# Shaping a nanobody against SycN

The target is the type III secretion chaperone SycN from Pseudoalteromonas: MTDWLESSLDGFLAKLGLPMQPWQSSPHLSLQFDGDITCEISVLDSQLMVSFLTPIVLSSQTQVLAYLTKMNPIHFQKGQFFRYHWYQNQAIVQLNLAHEEVTEIALEQAFTALLNESQTIKAL

The starting nanobody, numbered sequentially along its chain, is: QVQLQESGGGLVQAGGSLRLSCAASGIISRFFGLAWYRQTPGKQRERIAIIYFGGSIDYVDSVKGRFTISRDDAKNTMYLQMNSLIPEDTAVYYCNLKKFVSHRLQDFWGRGTQVTVSS

Here is the predicted structure of the unmutated complex.
Amino acid sequence: MTDWLESSLDGFLAKLGLPMQPWQSSPHLSLQFDGDITCEISVLDSQLMVSFLTPIVLSSQTQVLAYLTKMNPIHFQKGQFFRYHWYQNQAIVQLNLAHEEVTEIALEQAFTALLNESQTIKAL
Amino acid sequence: QVQLQESGGGLVQAGGSLRLSCAASGIISRFFGLAWYRQTPGKQRERIAIIYFGGSIDYVDSVKGRFTISRDDAKNTMYLQMNSLIPEDTAVYYCNLKKFVSHRLQDFWGRGTQVTVSS
Repeated sequence: MTDWLESSLDGFLAKLGLPMQPWQSSPHLSLQFDGDITCEISVLDSQLMVSFLTPIVLSSQTQVLAYLTKMNPIHFQKGQFFRYHWYQNQAIVQLNLAHEEVTEIALEQAFTALLNESQTIKAL
Repeated sequence: QVQLQESGGGLVQAGGSLRLSCAASGIISRFFGLAWYRQTPGKQRERIAIIYFGGSIDYVDSVKGRFTISRDDAKNTMYLQMNSLIPEDTAVYYCNLKKFVSHRLQDFWGRGTQVTVSS
């Protein structure tokens, strides 16, 4: 339900000290983390997509690409189904949630899992 | 702007305990994380404990089971209880607030407090 989804997203943002997002007209939000890691939150037709983008220095790209190939297309770990991609020197890890599954707790768990996995990738 | 100040450091014998406090000059709210870091000479500052905005807590393996991070919202204070101290715990300890400013995560630091563990 759209109202439930927006309420959960805005409650999550409020905990982080971020302003409410007009999700119907602006269904994408970008957040910057240390180490040039970016989090993208996108509201799609049937699901919420949360992606962490980690830039990979040239000297690490072979090791990271090998890791992503081993995990791709979908790898279950730590209670989550991670999707892995590579784009323009960035490793991308994402989770998808059906709209009806989105809660503040589910968002916190998704953020923590994605951040931890992105930090693992950066350390390779 | 929030200012952080650590206290409770000092000299302690191995096997002993210390409790560090981090007082904030303003109300700590709407944060991504509250953390303790430590630094030994010649090494990079290491995060050893964190409380995330949702209440989950994480520790590095070297302190797990010996150190406990906590907070008291009424006193606007974060704590680090350090038990079973060993000489390798000797470091400057820093409290840290991680908070979004606009859409970028920012770190705010205290001045640090020295902990020295003697054998």

All structures and binding outcomes here are computer predictions rather than measurements.

## The rim and the hydrophobic patch

What happens to predicted binding if the starting design, our first reference, takes F31L and Y52E? It stays roughly level, and neither edit is kept. In CDR1, binder F31 only grazes target K15 and L16, and leucine grazes K15 alone. In CDR2, binder position 52 brushes target N116 as either tyrosine or glutamate. Elsewhere, binder K98 gains a salt bridge to target D34, while binder R30 leaves target G17. Both edited positions seem to have little to lose at this stage.

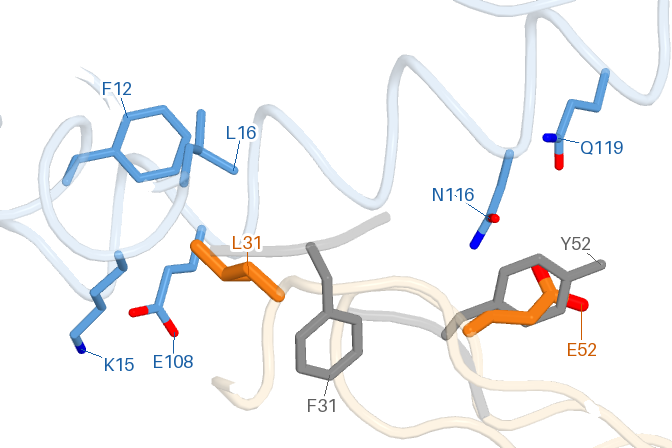
F31L and Y52E near target K15, L16 and N116, with the old binder laid onto the new pose, old side chains gray, new ones orange and target residues blue. Only one of the repeated predictions is pictured each time, with dashes for its possible hydrogen bonds; the text follows the consensus of the predictions, so the two can differ.

Does predicted binding go down after F100P? Yes, sharply, so the reference stands. Binder F100, in CDR3, rests on a hydrophobic patch made of target L16, L18, L31 and F33. The proline variant cannot be placed reliably, so its contacts are unknown. Proline's small ring probably cannot cover the patch, and it may also distort the loop.

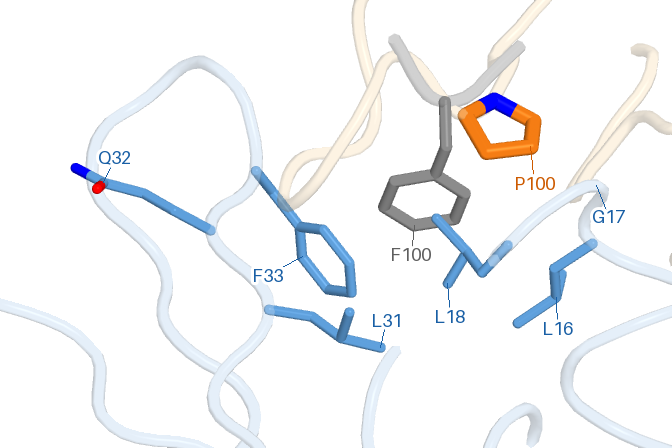
F100P beside target L16, L18, L31 and F33.

Do R30E, F100I and L105M give the target a stronger predicted partner than the reference? No, a weaker one, and they are dropped. Binder I100 still meets the patch's three leucines but misses target F33. Binder E30 loses the arginine's contact with target G17, while binder M105 preserves the leucine's backbone hydrogen bond to target Q32 and its packing against F33. Isoleucine's shorter reach is a plausible cause, though the edits cannot be judged separately.

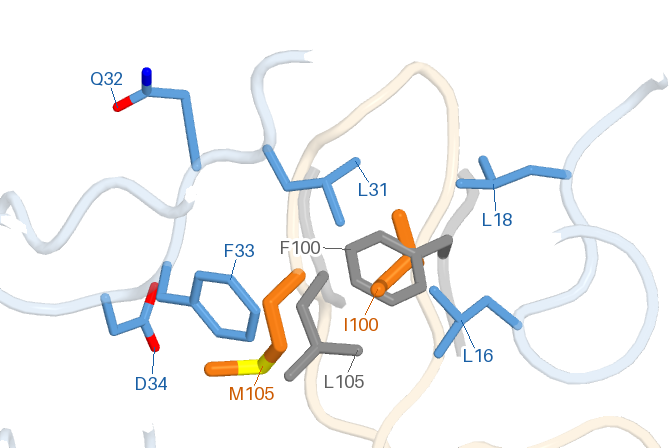
F100I and L105M with target L16, L18, L31, Q32 and F33.

Would F32W be worth keeping? Not especially: predicted binding hardly moves, and phenylalanine stays. Binder F32, in CDR1, lies against target L16, F33 and L115. Tryptophan keeps the last two and exchanges L16 for target F111, which looks like an even trade of hydrophobic contacts.

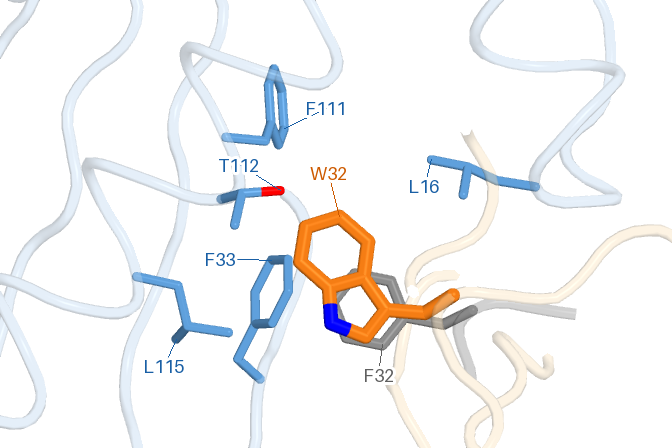
F32W among target L16, F33, F111 and L115.

What happens if we go with R30G? Predicted binding improves, and this variant becomes the reference. The binder's arginine leans on target G17, whereas glycine only skims target A14 through G17. Binder H103 also gains contact with target L18, and in this design binder F31 forms a backbone hydrogen bond with target K15. Glycine's small size and flexibility may let CDR1 settle more comfortably, so a residue can help without making strong contacts itself.

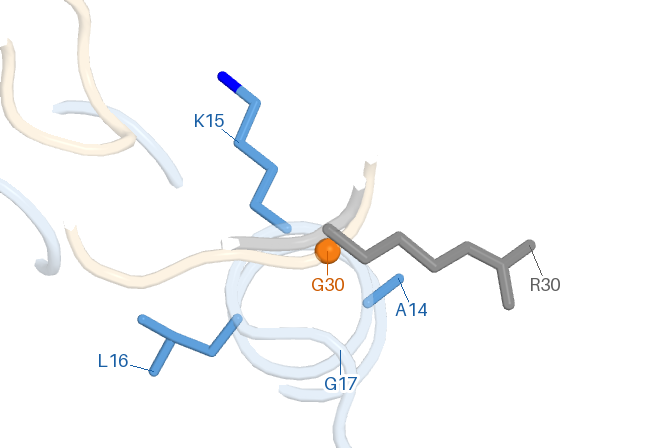
R30G next to target A14, K15, L16 and G17.

## The helical face and the neighbouring strand

Does predicted binding fall with F31V, F32S and F53D? Yes, a long way, and none is kept. In the reference, binder F32 touches target L16, F33, F111 and L115, while binder F53 in CDR2 touches target F12, L16, E108 and F111. Binder F31 supplies its backbone bond. No dependable pose emerges for the variant. Replacing two well-packed rings with small polar groups probably strips away hydrophobic contact, and the aspartate could be repelled by target E108.

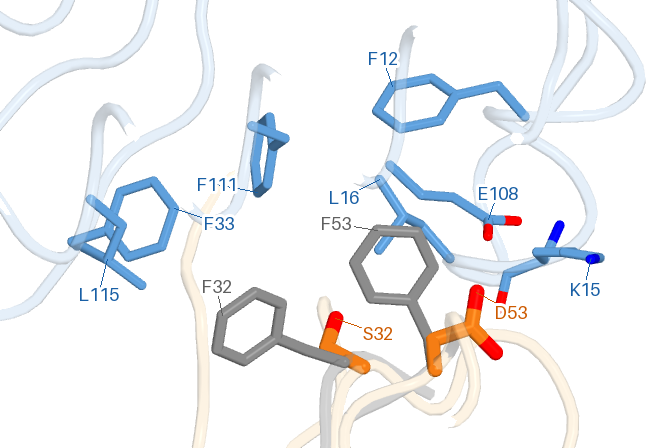
F53D and F32S, with the variant laid onto the earlier design's pose, near target F12, L16, E108 and F111.

Is a binder with F100V and R104I expected to be a stronger partner? No, a much weaker one, so the reference holds. The edits replace the ring on the hydrophobic patch and the CDR3 arginine that lies against target Q32. The resulting pose is too uncertain to read. Valine may be too short for the patch, in line with the earlier edits at binder position 100, but R104I could share the blame.

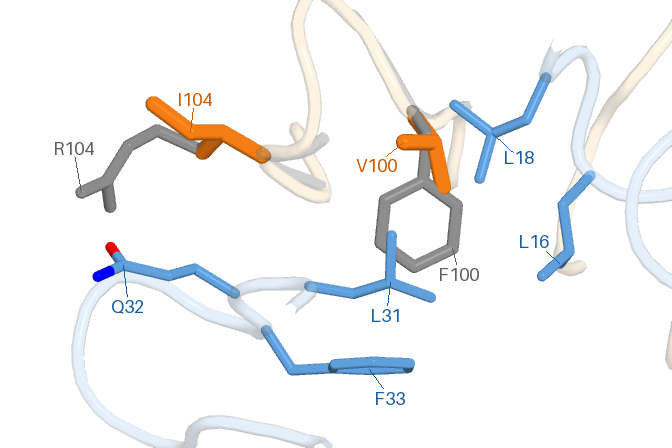
F100V and R104I near target L16, L18, L31, Q32 and F33.

If F100Y were adopted, would it earn its place? No, predicted binding declines steeply, and F100 stays. Tyrosine keeps target L16 and L18 and forms a hydrogen bond to the backbone of target Q32, but loses target L31 and F33. Binder H103 and R104 also lose their packing against target L18 and Q32, respectively. The only chemical change is a hydroxyl, so accommodating that polar group apparently costs more than its hydrogen bond returns.

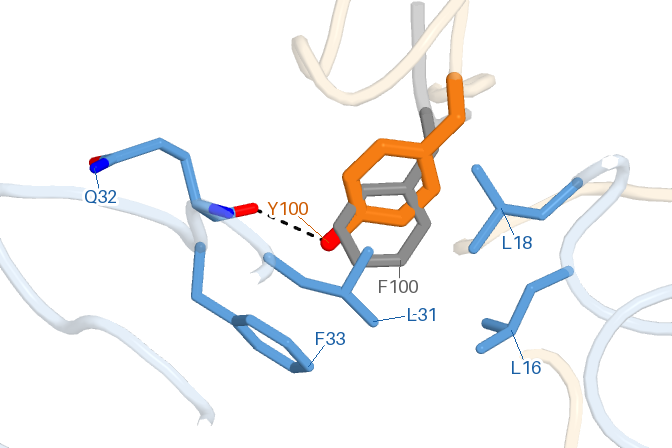
F100Y with target L16, L18, L31, Q32 and F33.

What becomes of binding with F53V and G54R? It is predicted to get far weaker, and both edits are discarded. In the reference, binder F53 sits on the target's helices, with binder G54 just reaching target E108. The variant docks differently: its valine meets target Q32, F33 and D34, while its arginine hydrogen bonds to target S30 and lies against Q32. Removing the ring with no hydrophobic replacement of similar size may cost CDR2 its hold on the helices.

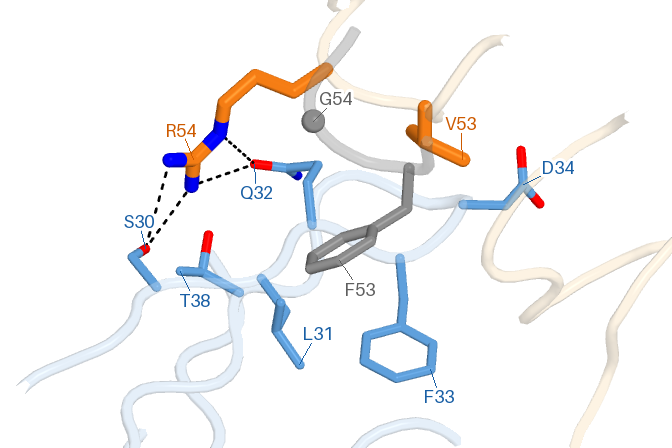
F53V and G54R, with the old binder laid onto the new pose, beside target S30, Q32, F33 and D34.

Does L105Y lower predicted binding? Yes, and leucine is retained. Both residues make a backbone hydrogen bond to target Q32 and press against target F33, so their own contacts do not explain the drop. Nearby, binder F32 loses target F33 and binder F100 gains target F111, suggesting that the bulkier tyrosine disturbs its neighbours.

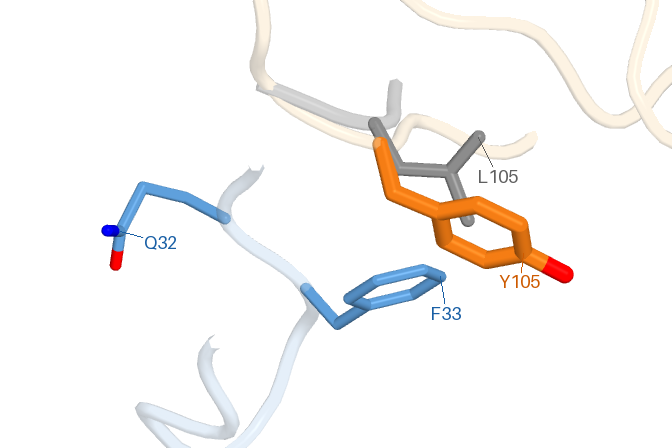
L105Y against target Q32 and F33.

Do D58Q and H103Y offer the target a stronger partner? Yes, according to the prediction, and both enter the reference. In CDR2, binder D58 has no lasting contact, whereas the longer, neutral glutamine hydrogen bonds to target N116. In CDR3, binder Y103 keeps the histidine's contacts with target L18, L29 and L31 and its backbone bond to Q32, and the larger ring also reaches target P19. Each edit adds a contact, so either or both may be responsible.

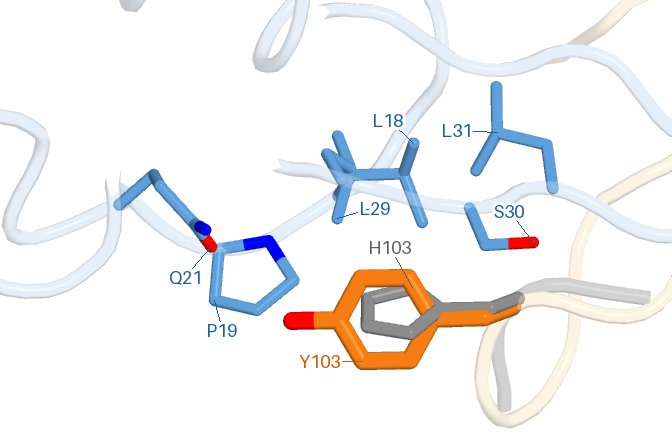
H103Y among target L18, P19, L29 and L31.

## CDR2 and its surroundings

Would F53H, G54A and S56F be worth adopting together? No, predicted binding drops heavily, and the reference is unchanged. Binder A54 and F56 turn glancing contacts with target E108 and T112 into firmer packing. However, binder H53 rests only on target K15, giving up the phenylalanine's contacts with target F12, L16, E108 and F111. Gains on polar residues probably cannot make up for leaving this largely hydrophobic site uncovered.

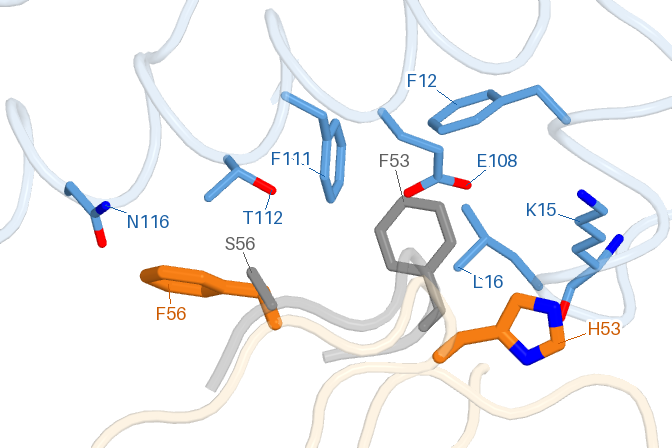
F53H and S56F near target F12, K15, L16, F111 and T112.

What happens if we combine F32L, F53V and G54F? Predicted binding improves, and all three edits join the reference. Binder V53 only brushes target K15 and L16, but binder F54 now lies against target F12, K15, L16, E108 and F111, covering everything F53 did. Binder L32 keeps target L16 and F111 while releasing F33 and L115. Recall that F53V fares badly alongside G54R. The contrast suggests that this site needs a hydrophobic ring, which either position can supply, although no edit here is tested alone.

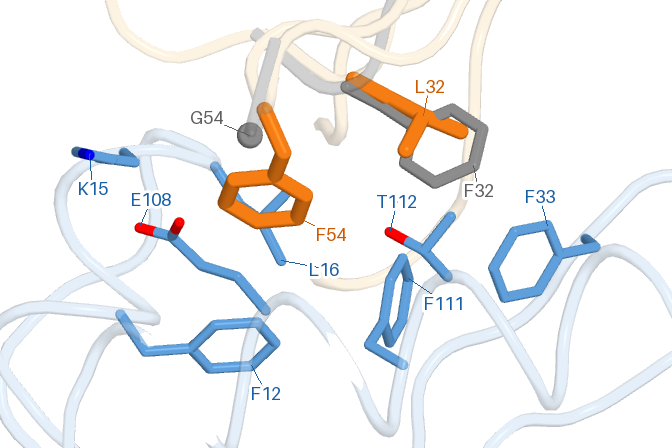
F32L and G54F with target F12, K15, L16, E108 and F111.

Is predicted binding lower after Y52V and Y103N? Yes, much lower, so both tyrosines stay. Binder Y52, peripheral at the start, by now packs against target L115 and hydrogen bonds to target Q119, and valine does neither. Binder N103 keeps target L31 and the backbone bond to Q32, but loses target L18, P19 and L29 and a hydrogen bond to Q21. The hydrogen bonds from binder F31 and Q58 also disappear. The shorter side chains seem to loosen both flanks of the interface.

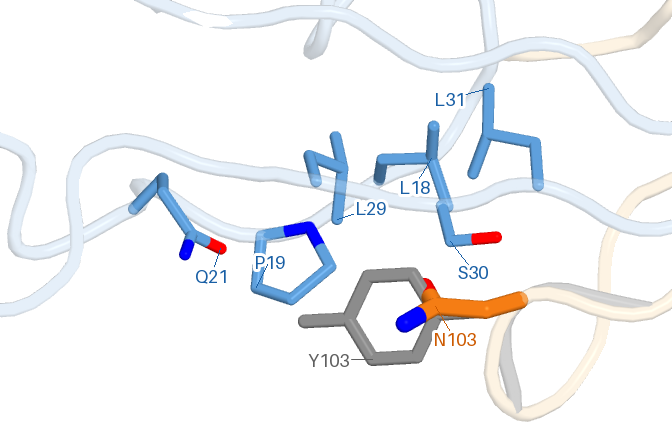
Y103N beside target L18, P19, Q21, L29 and L31.

Do Y52K, V53Q and S56R make a stronger predicted partner? No, a weaker one, and they are set aside. Binder Q53 packs against target L16 and F111, more than valine manages. Yet binder K52 and R56 find no stable partners, giving up target L115 and Q119 and a light touch on T112. Binder L32 and F100 also lose target L16, and binder Q58 loses its hydrogen bond. These losses probably outweigh both the glutamine's packing and a gained salt bridge between binder K98 and target D34.

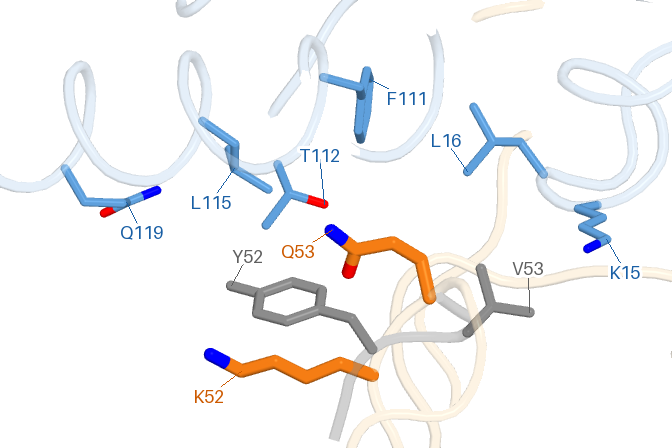
V53Q and Y52K near target L16, F111, L115 and Q119.

## The whole interface

The best design carries R30G, F32L, F53V, G54F, D58Q and H103Y. It is predicted to bind far better than the start, with a confidently modelled interface.

Its sequence is: QVQLQESGGGLVQAGGSLRLSCAASGIISGFLGLAWYRQTPGKQRERIAIIYVFGSIQYVDSVKGRFTISRDDAKNTMYLQMNSLIPEDTAVYYCNLKKFVSYRLQDFWGRGTQVTVSS

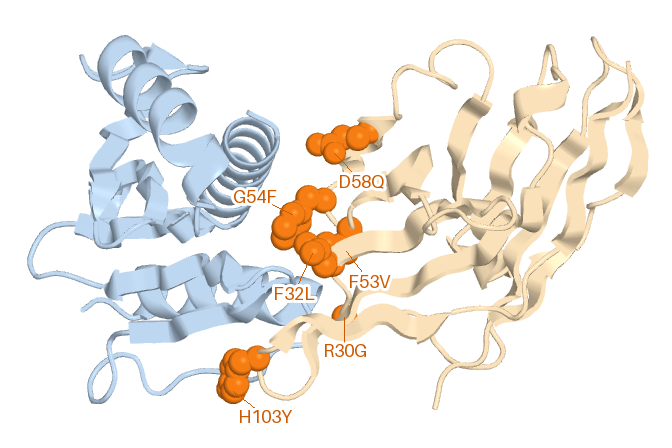
The final complex, with the target pale blue, the binder pale orange and the side chains that differ from the start as orange spheres.

The predictions favor two hydrophobic anchors. One is binder F100 on target L16, L18, L31 and F33, where every variant with another residue does worse, even tyrosine. The other is a CDR2 phenylalanine on target F12, L16 and F111, best supplied from binder position 54 alongside V53 and L32. Binder position 32 is more forgiving, accepting hydrophobic side chains of several sizes.

Along the target's strand, the favored binder uses Y103 and L105 to combine side-chain packing with backbone hydrogen bonds to target Q32. Around the rim, it has a small, flexible G30, a backbone bond from F31 to target K15, and side chains able to reach and hydrogen bond to target Q119 and N116, namely Y52 and Q58.

The predictions argue against shrinking an anchor or making it polar unless a neighbour takes over, against tyrosine at binder position 105, and against shortening binder Y52 and Y103 together. Avoid trading hydrophobic coverage for an extra hydrogen bond or salt bridge.